Target, a DUF4157 domain-containing protein: MKLHFSYNIEKDIENFINGTRAVNSKKPTKFQTSFSEKYGDNFETEKVKAFIEGQYKINGFDVDKEIVAVEERWKITEPIFVERVEKIFGISYPAPIITVYLTHNERCTYNIRQNYFFVRIGSEFSNNTIMHELLHFYTWHAFGKKLLDEGLSKLAYNDVKESLTELLNLEFSDLLNGKRDEGYPQNQEMRTKIREIWQVKKDISTLIQKLVSETISTK

Starting design, a 68-residue minibinder: YADFDVDSEVFFDFVNDLKTMIYLLEKKGPSEKEKAALWKEIEELAYEFFKLEGLSREDADEFLKELR

Predicted complex (target, then binder):
């Protein structure tokens, strides 16, 4: 599997609108705040497009330069990460390409079914974001579909999925450029358990089985 | 909420936000009044989210039962 880096204004709008649905539980991003100062909370496609295009002029956005920058940061890391993650998860990714769309919003989303996700323009830690999202993609194809078919709830799966990025700290620390994957506050207990289990036995199937068993037990 | 696509982040991003709100309040040692106020807010947010996604109120009720 390889990443293809692209910019598409329609995808940038999509990512922004996706991010607004989460605004009630988190502080709005700086980009969203700037939008709301001009247009209020009216997140219509035409207004969002006009706002993004206005930012090109203000920020001096150069699509080709930004694509090259993220590609160059990822280029050396890709073969190392892909070989290691596929060995750990015991699968090859089922598609040859996953598309990474550059986006202006600080909140970045993904779509596993359509094999794309977002990375913020100018992010110093774009590689960390990429690896974080790719772990969700591999988790889904290696375990997620099967776990849900076997009766694991969507909410329980989400807790496992979001906690499993602790593996970045355990097995990919050389690629993190000194910045840990912290995860959500509510997942810290499970992330601690991941560290403890992985220290004893570095087997992903055993880890998933133990996490699922504990999740079912605490319900 | 059977039709929600677990391989798309929109739903899970919303879930993570709600769980963060719950976690941060519980960490403060909240009163029963404060807990009730939070859950009223969560219910309103969930009903709005499911409405915007074209899902039923019954789907939102099922979600809220599981979230608790």
């Amino acid at each position: 599997m390889k990443l293809h880096f692209s910019y598409n204004i329609e995808k940038d709008i999509e990512n922004f609108i996706n991010g607004t649905r989460a605004v009630n539980s988190k502080k709005p991003t700086k980009f969203q705040t700037s939008f709301s100062e001009k247009y209020g909370d009216n997140f219509e496609t035409e207004k969002v497009k006009a706002f993004i295009e206005g930012q090109y002029k203000i920020n001096g956005f150069d699509v080709d330069k930004e694509i090259v920058a993220v590609e160059e940061r990822w280029k050396i890391t890709e073969p190392i990460f892909v070989e290691r993650v596929e060995k750990i998860f015991g699968i090859s990714y089922p598609a040859p390409i996953i598309t990474v769309y550059l986006t202006h919003n600080e909140r970045c989303t993904y779509n596993i079914r359509q094999n794309y996700f977002f990375v913020r323009i100018g992010s110093e830690f774009s590689n960390n974001t990429i690896m974080h999202e790719l772990l969700h993609f591999y988790t889904w194809h290696a375990f997620g579909k099967k776990l849900l078919d076997e009766g694991l709830s969507k909410l329980a799966y989400n807790d496992v999925k979001e906690s499993l990025t602790e593996l970045l700290n355990l097995e990919f620390s050389d690629l993190l450029n000194g910045k840990r994957d912290e995860g959500y506050p509510q997942n810290q207990e499970m992330r601690t358990k991941i560290r403890e289990i992985w220290q004893v036995k570095k087997d992903i199937s055993t880890l998933i089985q133990k996490l699922v068993s504990e999740t079912i037990s605490t319900k | 909420y059977a039709d929600f696509d677990v391989d798309s982040e929109v739903f899970f991003d919303f879930v993570n936000d709600l769980k963060t709100m719950i976690y941060l309040l519980e960490k403060k040692g909240p009163s029963e009044k404060e807990k009730a106020a939070l859950w009223k807010e969560i219910e309103e947010l969930a009903y709005e989210f499911f409405k915007l996604e074209g899902l039923s109120r019954e789907d939102a009720d099922e979600f809220l039962k599981e979230l608790r």

The binder's first helix lies against target Arg107, Leu155, Asn158 and Tyr184 to Gln186. Its opening loop meets target Arg113, Trp140 and Lys154, while its second and third helices reach target Arg21 and Leu155, respectively. All structures and binding outcomes here are computed, not measured.

## Variant 1: T20N, Y23Q

In the binder's first helix, Thr20 hydrogen-bonds to target Gln186, and Tyr23 rests against target Pro185 and Gln186. This variant's predicted engagement with the target fades sharply. It has no reliably modelled pose, so contacts cannot explain the loss. The start remains the running best.

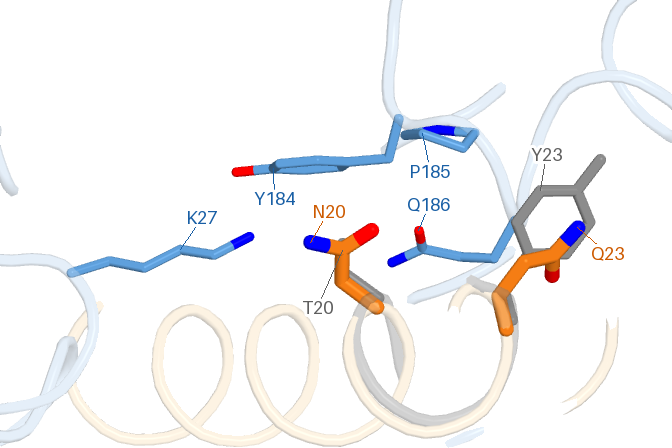
T20N and Y23Q, with old side chains in gray, new ones in orange, and target Lys27, Tyr184, Pro185 and Gln186 in blue. The close-ups each come from a single predicted structure, whose polar contacts are dashed; the text counts only contacts that most of the models share.

## Variant 2: N16R, D17Y

Binder Asn16, in the first helix, hydrogen-bonds to target Asn158, Tyr184 and Gln186, while its neighbor Asp17 forms a salt bridge with target Arg107. Taken together, the mutations appear to strongly disfavor predicted binding. The arginine pairs with target Glu162 but sits near the like-charged Lys161, and the tyrosine gives up the salt bridge. Either could be responsible.

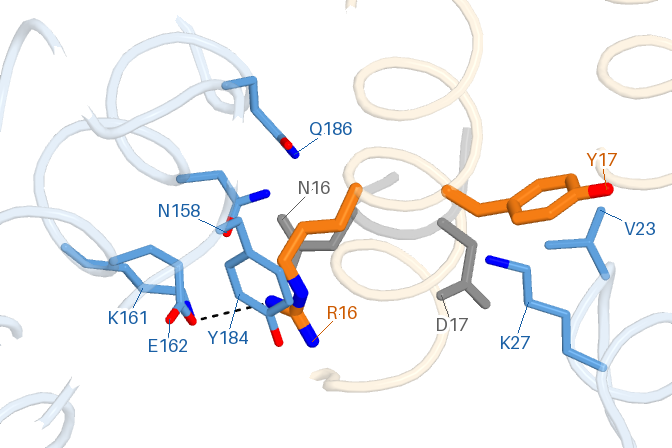
N16R and D17Y with target Val23, Lys27, Lys161, Glu162 and Tyr184.

## Variant 3: N16Y

Binder Asn16, the partner of target Asn158, Tyr184 and Gln186, now changes alone. The variant is predicted to fall far below the running best. Its placement is uncertain, but a bulky ring plausibly fits poorly where a small amide sits among polar partners.

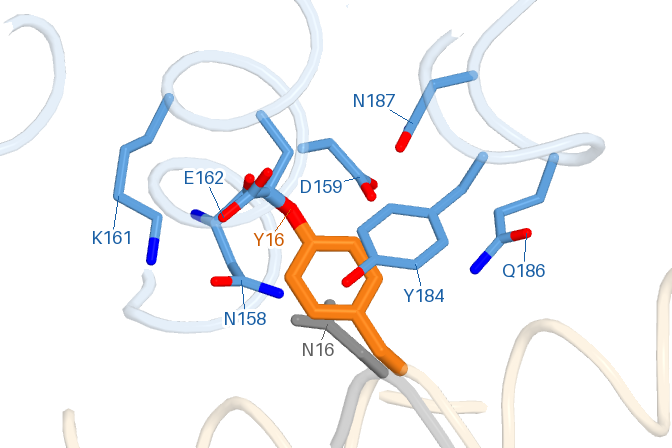
N16Y with target Asn158, Glu162, Tyr184 and Gln186.

## Variant 4: D13Y, K19Y

On the binder's first helix, Asp13 and Lys19 form salt bridges with target Arg107 and Asp159, respectively. The change seems to hurt predicted binding badly. Both bridges disappear, although binder Tyr13 gains a hydrogen bond to the backbone of target Cys108. Lost charge pairing is a likely cause, with neither mutation isolated.

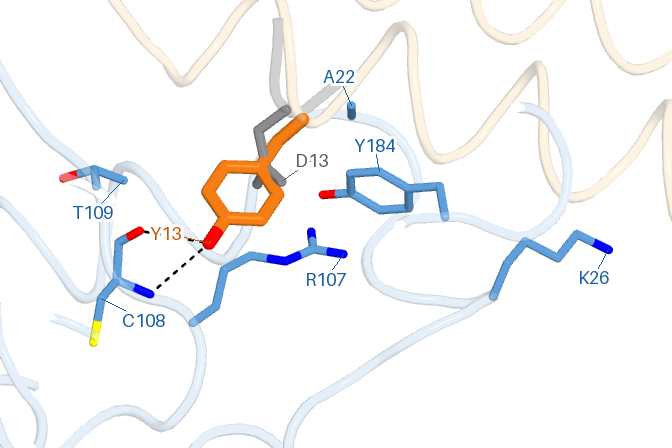
D13Y with target Arg107, Cys108 and Thr109.

## Variant 5: E9I, L67V

Binder Glu9, early in the first helix, hydrogen-bonds to the backbone of target Tyr110. Binder Leu67, in the third helix, touches target Leu155. Modelled engagement likely weakens. The isoleucine keeps its packing but loses the hydrogen bonds, and the shorter valine only grazes Leu155, so either site may contribute.

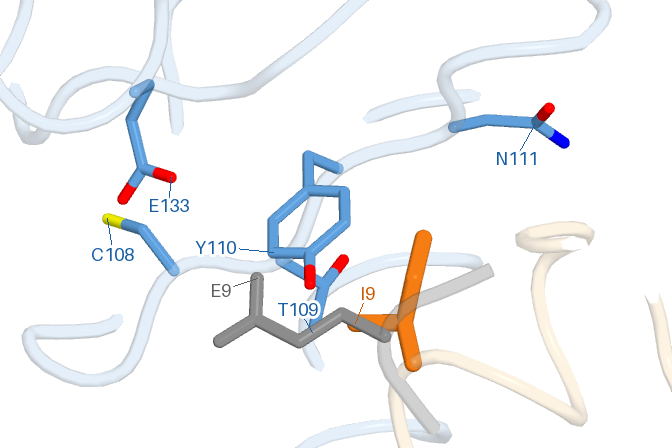
E9I with target Thr109, Tyr110 and Glu133.

## Variant 6: D13Q, F49W

Binder Asp13 pairs with target Arg107, and binder Phe49, in the second helix, leans on target Arg21. As a pair, the mutations appear roughly neutral for predicted binding and are not kept. The tryptophan hardly reaches Arg21. The glutamine trades the salt bridge for a hydrogen bond to the backbone of target Cys108, which may compensate.

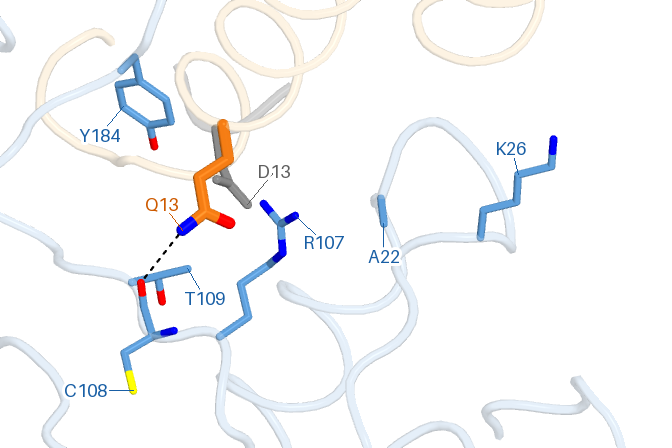
D13Q with target Arg107, Cys108 and Thr109.

## Variant 7: K19T

Binder Lys19 pairs with target Asp159 and lies against target Gln186. The variant's computed standing is far below the running best. No dependable pose emerges, but a short, neutral threonine presumably cannot replace lysine's reach and charge. That reading also fits the variant containing K19Y.

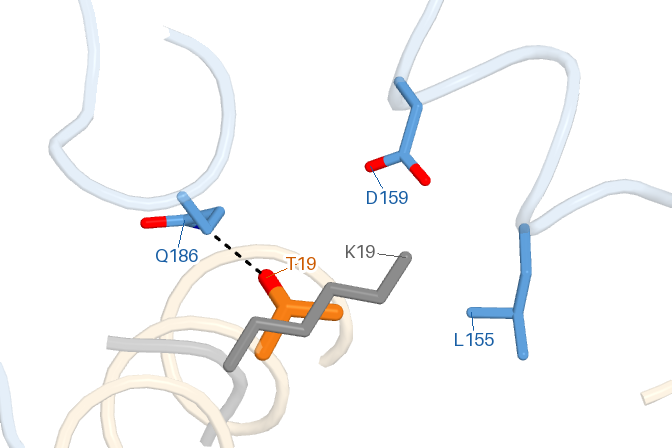
K19T with target Leu155, Asp159 and Gln186.

## Variant 8: V6W, T20I

Val6, in the binder's opening loop, nestles against target Trp140, Leu148 and Lys154, while binder Thr20 hydrogen-bonds to target Gln186. The change seems to hurt in the prediction. The tryptophan adds contact with target Tyr157, but binder Tyr1 and Phe4 lose their backbone hydrogen bonds to Lys154, and the isoleucine loses the Gln186 bond. The extra packing may not repay these losses.

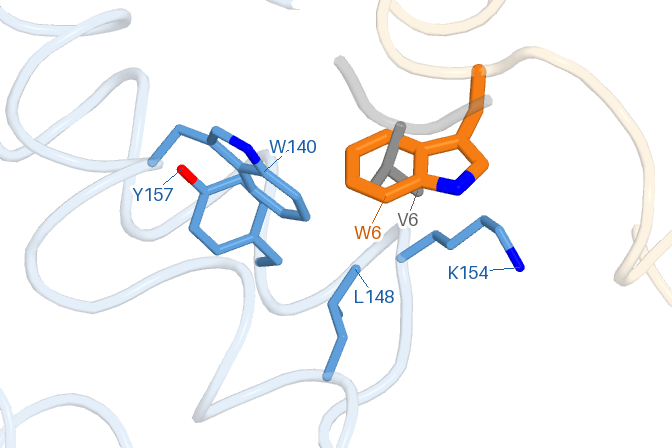
V6W with target Trp140, Leu148, Lys154 and Tyr157.

## Variant 9: F12R

Phe12, in the binder's first helix, sits against target Lys154, Tyr157 and Asn158. Engagement is predicted to drop steeply. The arginine leaves that patch and forms salt bridges with target Glu133 and Glu162, while binder Phe11 loses contact with target Leu155. New charge pairs apparently cannot replace the aromatic packing.

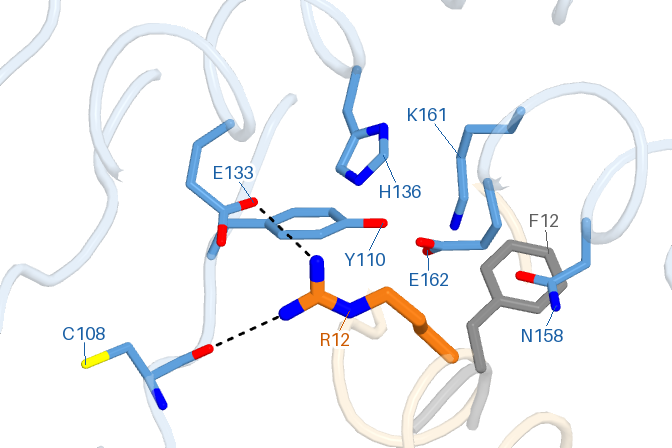
F12R with target Cys108, Tyr110, Glu133, His136 and Glu162.

## Variant 10: D13R, L18N

Binder Asp13 pairs with target Arg107, whereas Leu18, on the same binder helix, has no lasting target contact. Together, the mutations appear to disfavor modelled binding. The arginine bonds to the backbone of target Cys108 but puts positive charge beside Arg107, and the asparagine merely brushes target Asn24. Repulsion may matter, as may the loss of a helix-favoring leucine.

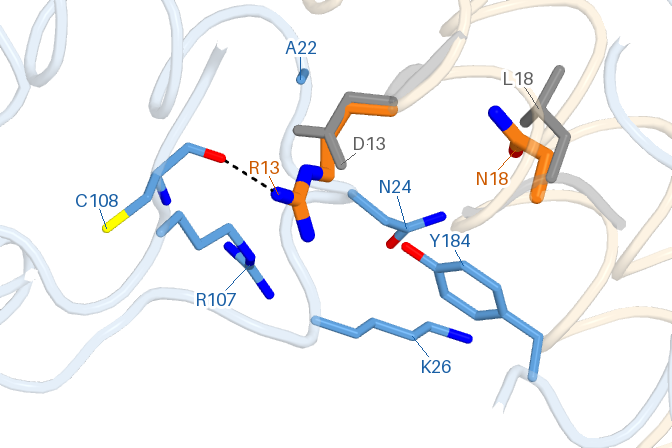
D13R and L18N with target Ala22, Asn24, Arg107 and Cys108.

## Variant 11: T20K

Binder Thr20, which hydrogen-bonds to target Gln186, now changes alone. The variant is predicted to underperform the running best, still the starting design. The lysine touches target Pro185 but drops the hydrogen bond. Every variant replacing Thr20 fares worse, suggesting that its small, hydroxyl-bearing side chain suits this spot.

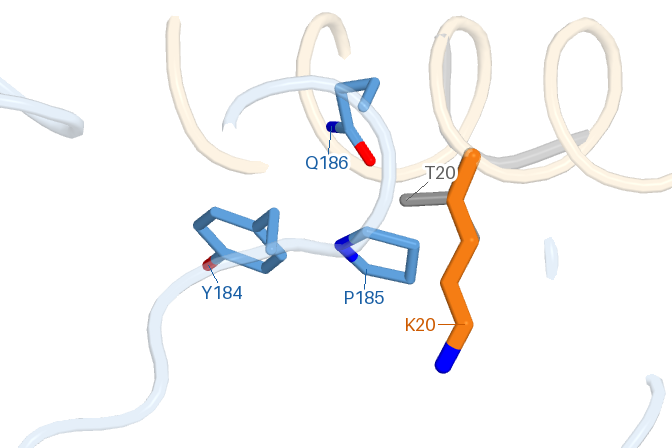
T20K with target Tyr184, Pro185 and Gln186.

## Variant 12: D7E

Asp7, in the binder's opening loop, pairs with target Arg113, touches target Trp140 and shares a backbone hydrogen bond with target Ile112. The D7E change seems to help predicted binding. Glutamate keeps these contacts and adds hydrogen bonds to Trp140 and the Arg113 backbone, probably because its extra methylene carries the same charge farther. This variant becomes the running best.

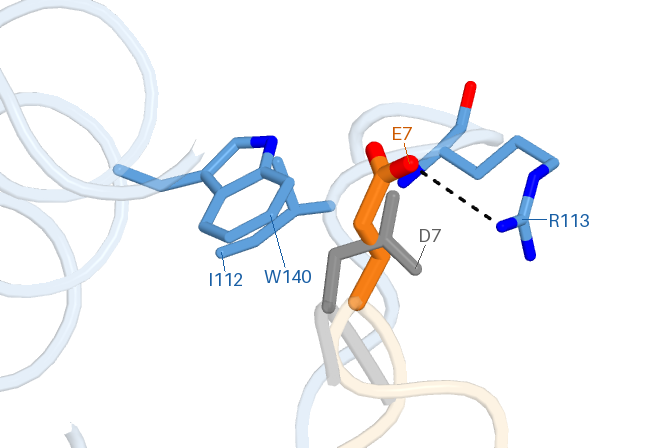
D7E with target Ile112, Arg113 and Trp140.

## Variant 13: Y23T, L25A

Late in the binder's first helix, Tyr23 rests on target Pro185 and Gln186, while binder Leu25 makes no consistent target contact. Predicted engagement intensifies relative to the D7E design. The threonine keeps both contacts, binder Thr20 and Leu24 now meet Pro185, and Thr20 gains a backbone hydrogen bond to Gln186. Smaller side chains may let the helix settle closer, though neither mutation can be credited alone. Both are carried forward.

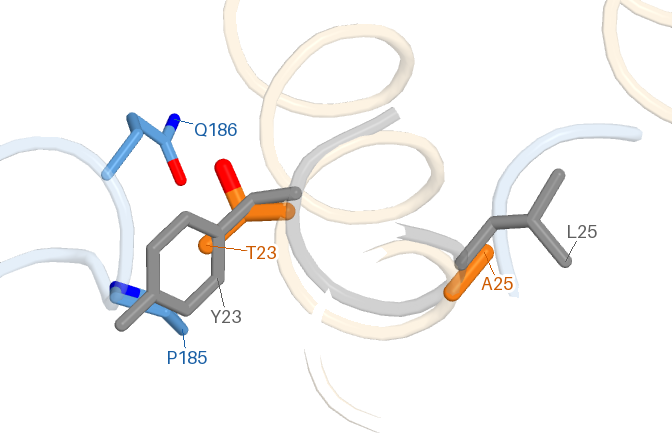
Y23T and L25A with target Pro185 and Gln186.

## Variant 14: F12I, D17Q

Binder Phe12 contacts target Lys154, Tyr157 and Asn158, and binder Asp17 pairs with target Arg107. In combination, the mutations appear to weigh heavily against predicted binding and are dropped. The isoleucine reaches only Asn158, and the glutamine exchanges the salt bridge for contact with target Val23. Both losses echo earlier variants at these positions, and either could explain the result.

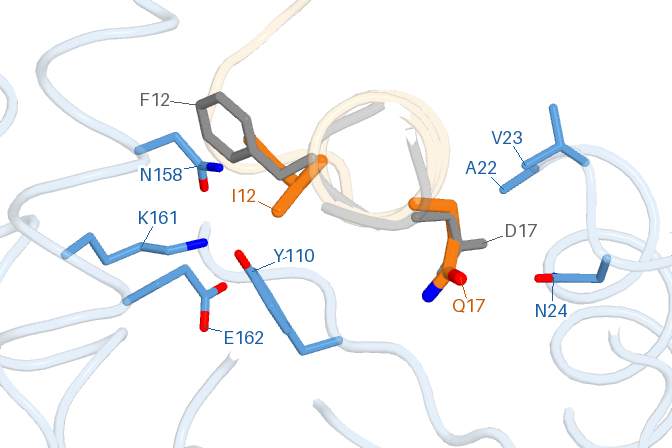
F12I and D17Q with target Val23, Asn158, Lys161 and Glu162.

## Variant 15: F4I

Phe4, in the binder's opening loop, hydrogen-bonds through its backbone to target Lys154. The variant is predicted to outperform the running best, and replaces it. The isoleucine packs against Lys154 instead, and binder Phe12 gains contact with target Lys161, while the loop loses packing against target Leu148 and Ile112. These mixed shifts do not clearly explain the gain.

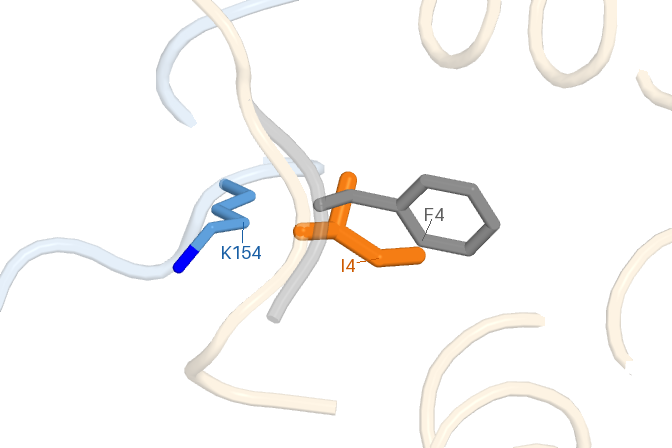
F4I with target Lys154.

## The resulting design

The overall best carries F4I, D7E, Y23T and L25A. It ranks far above the start in predicted binding, with a confidently modelled interface.

Final sequence: YADIDVESEVFFDFVNDLKTMITLAEKKGPSEKEKAALWKEIEELAYEFFKLEGLSREDADEFLKELR

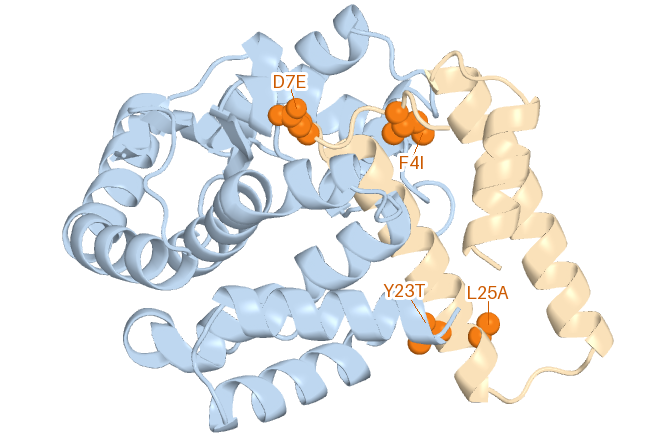
The final complex, with the target in pale blue, the binder in pale orange and side chains that differ from the start as orange spheres.

The predictions favor an interface carried by the binder's first helix. Single mutations support an aromatic ring at position 12 against target Tyr157, a small amide at 16 beside target Asn158, a long positive side chain at 19 for target Asp159, and threonine at 20 for target Gln186. Paired mutations suggest, less firmly, keeping acids at 9 and 17 and using small residues at 23 and 25. Position 13 appears to tolerate glutamine.

In the binder's opening loop, the predictions favor isoleucine at 4 against target Lys154 and glutamate at 7, reaching target Arg113 and Trp140. They argue against bulky residues at 16, removing the ring at 12 or the charge at 19, and, more tentatively, tryptophan at 6 or a positive charge facing target Arg107.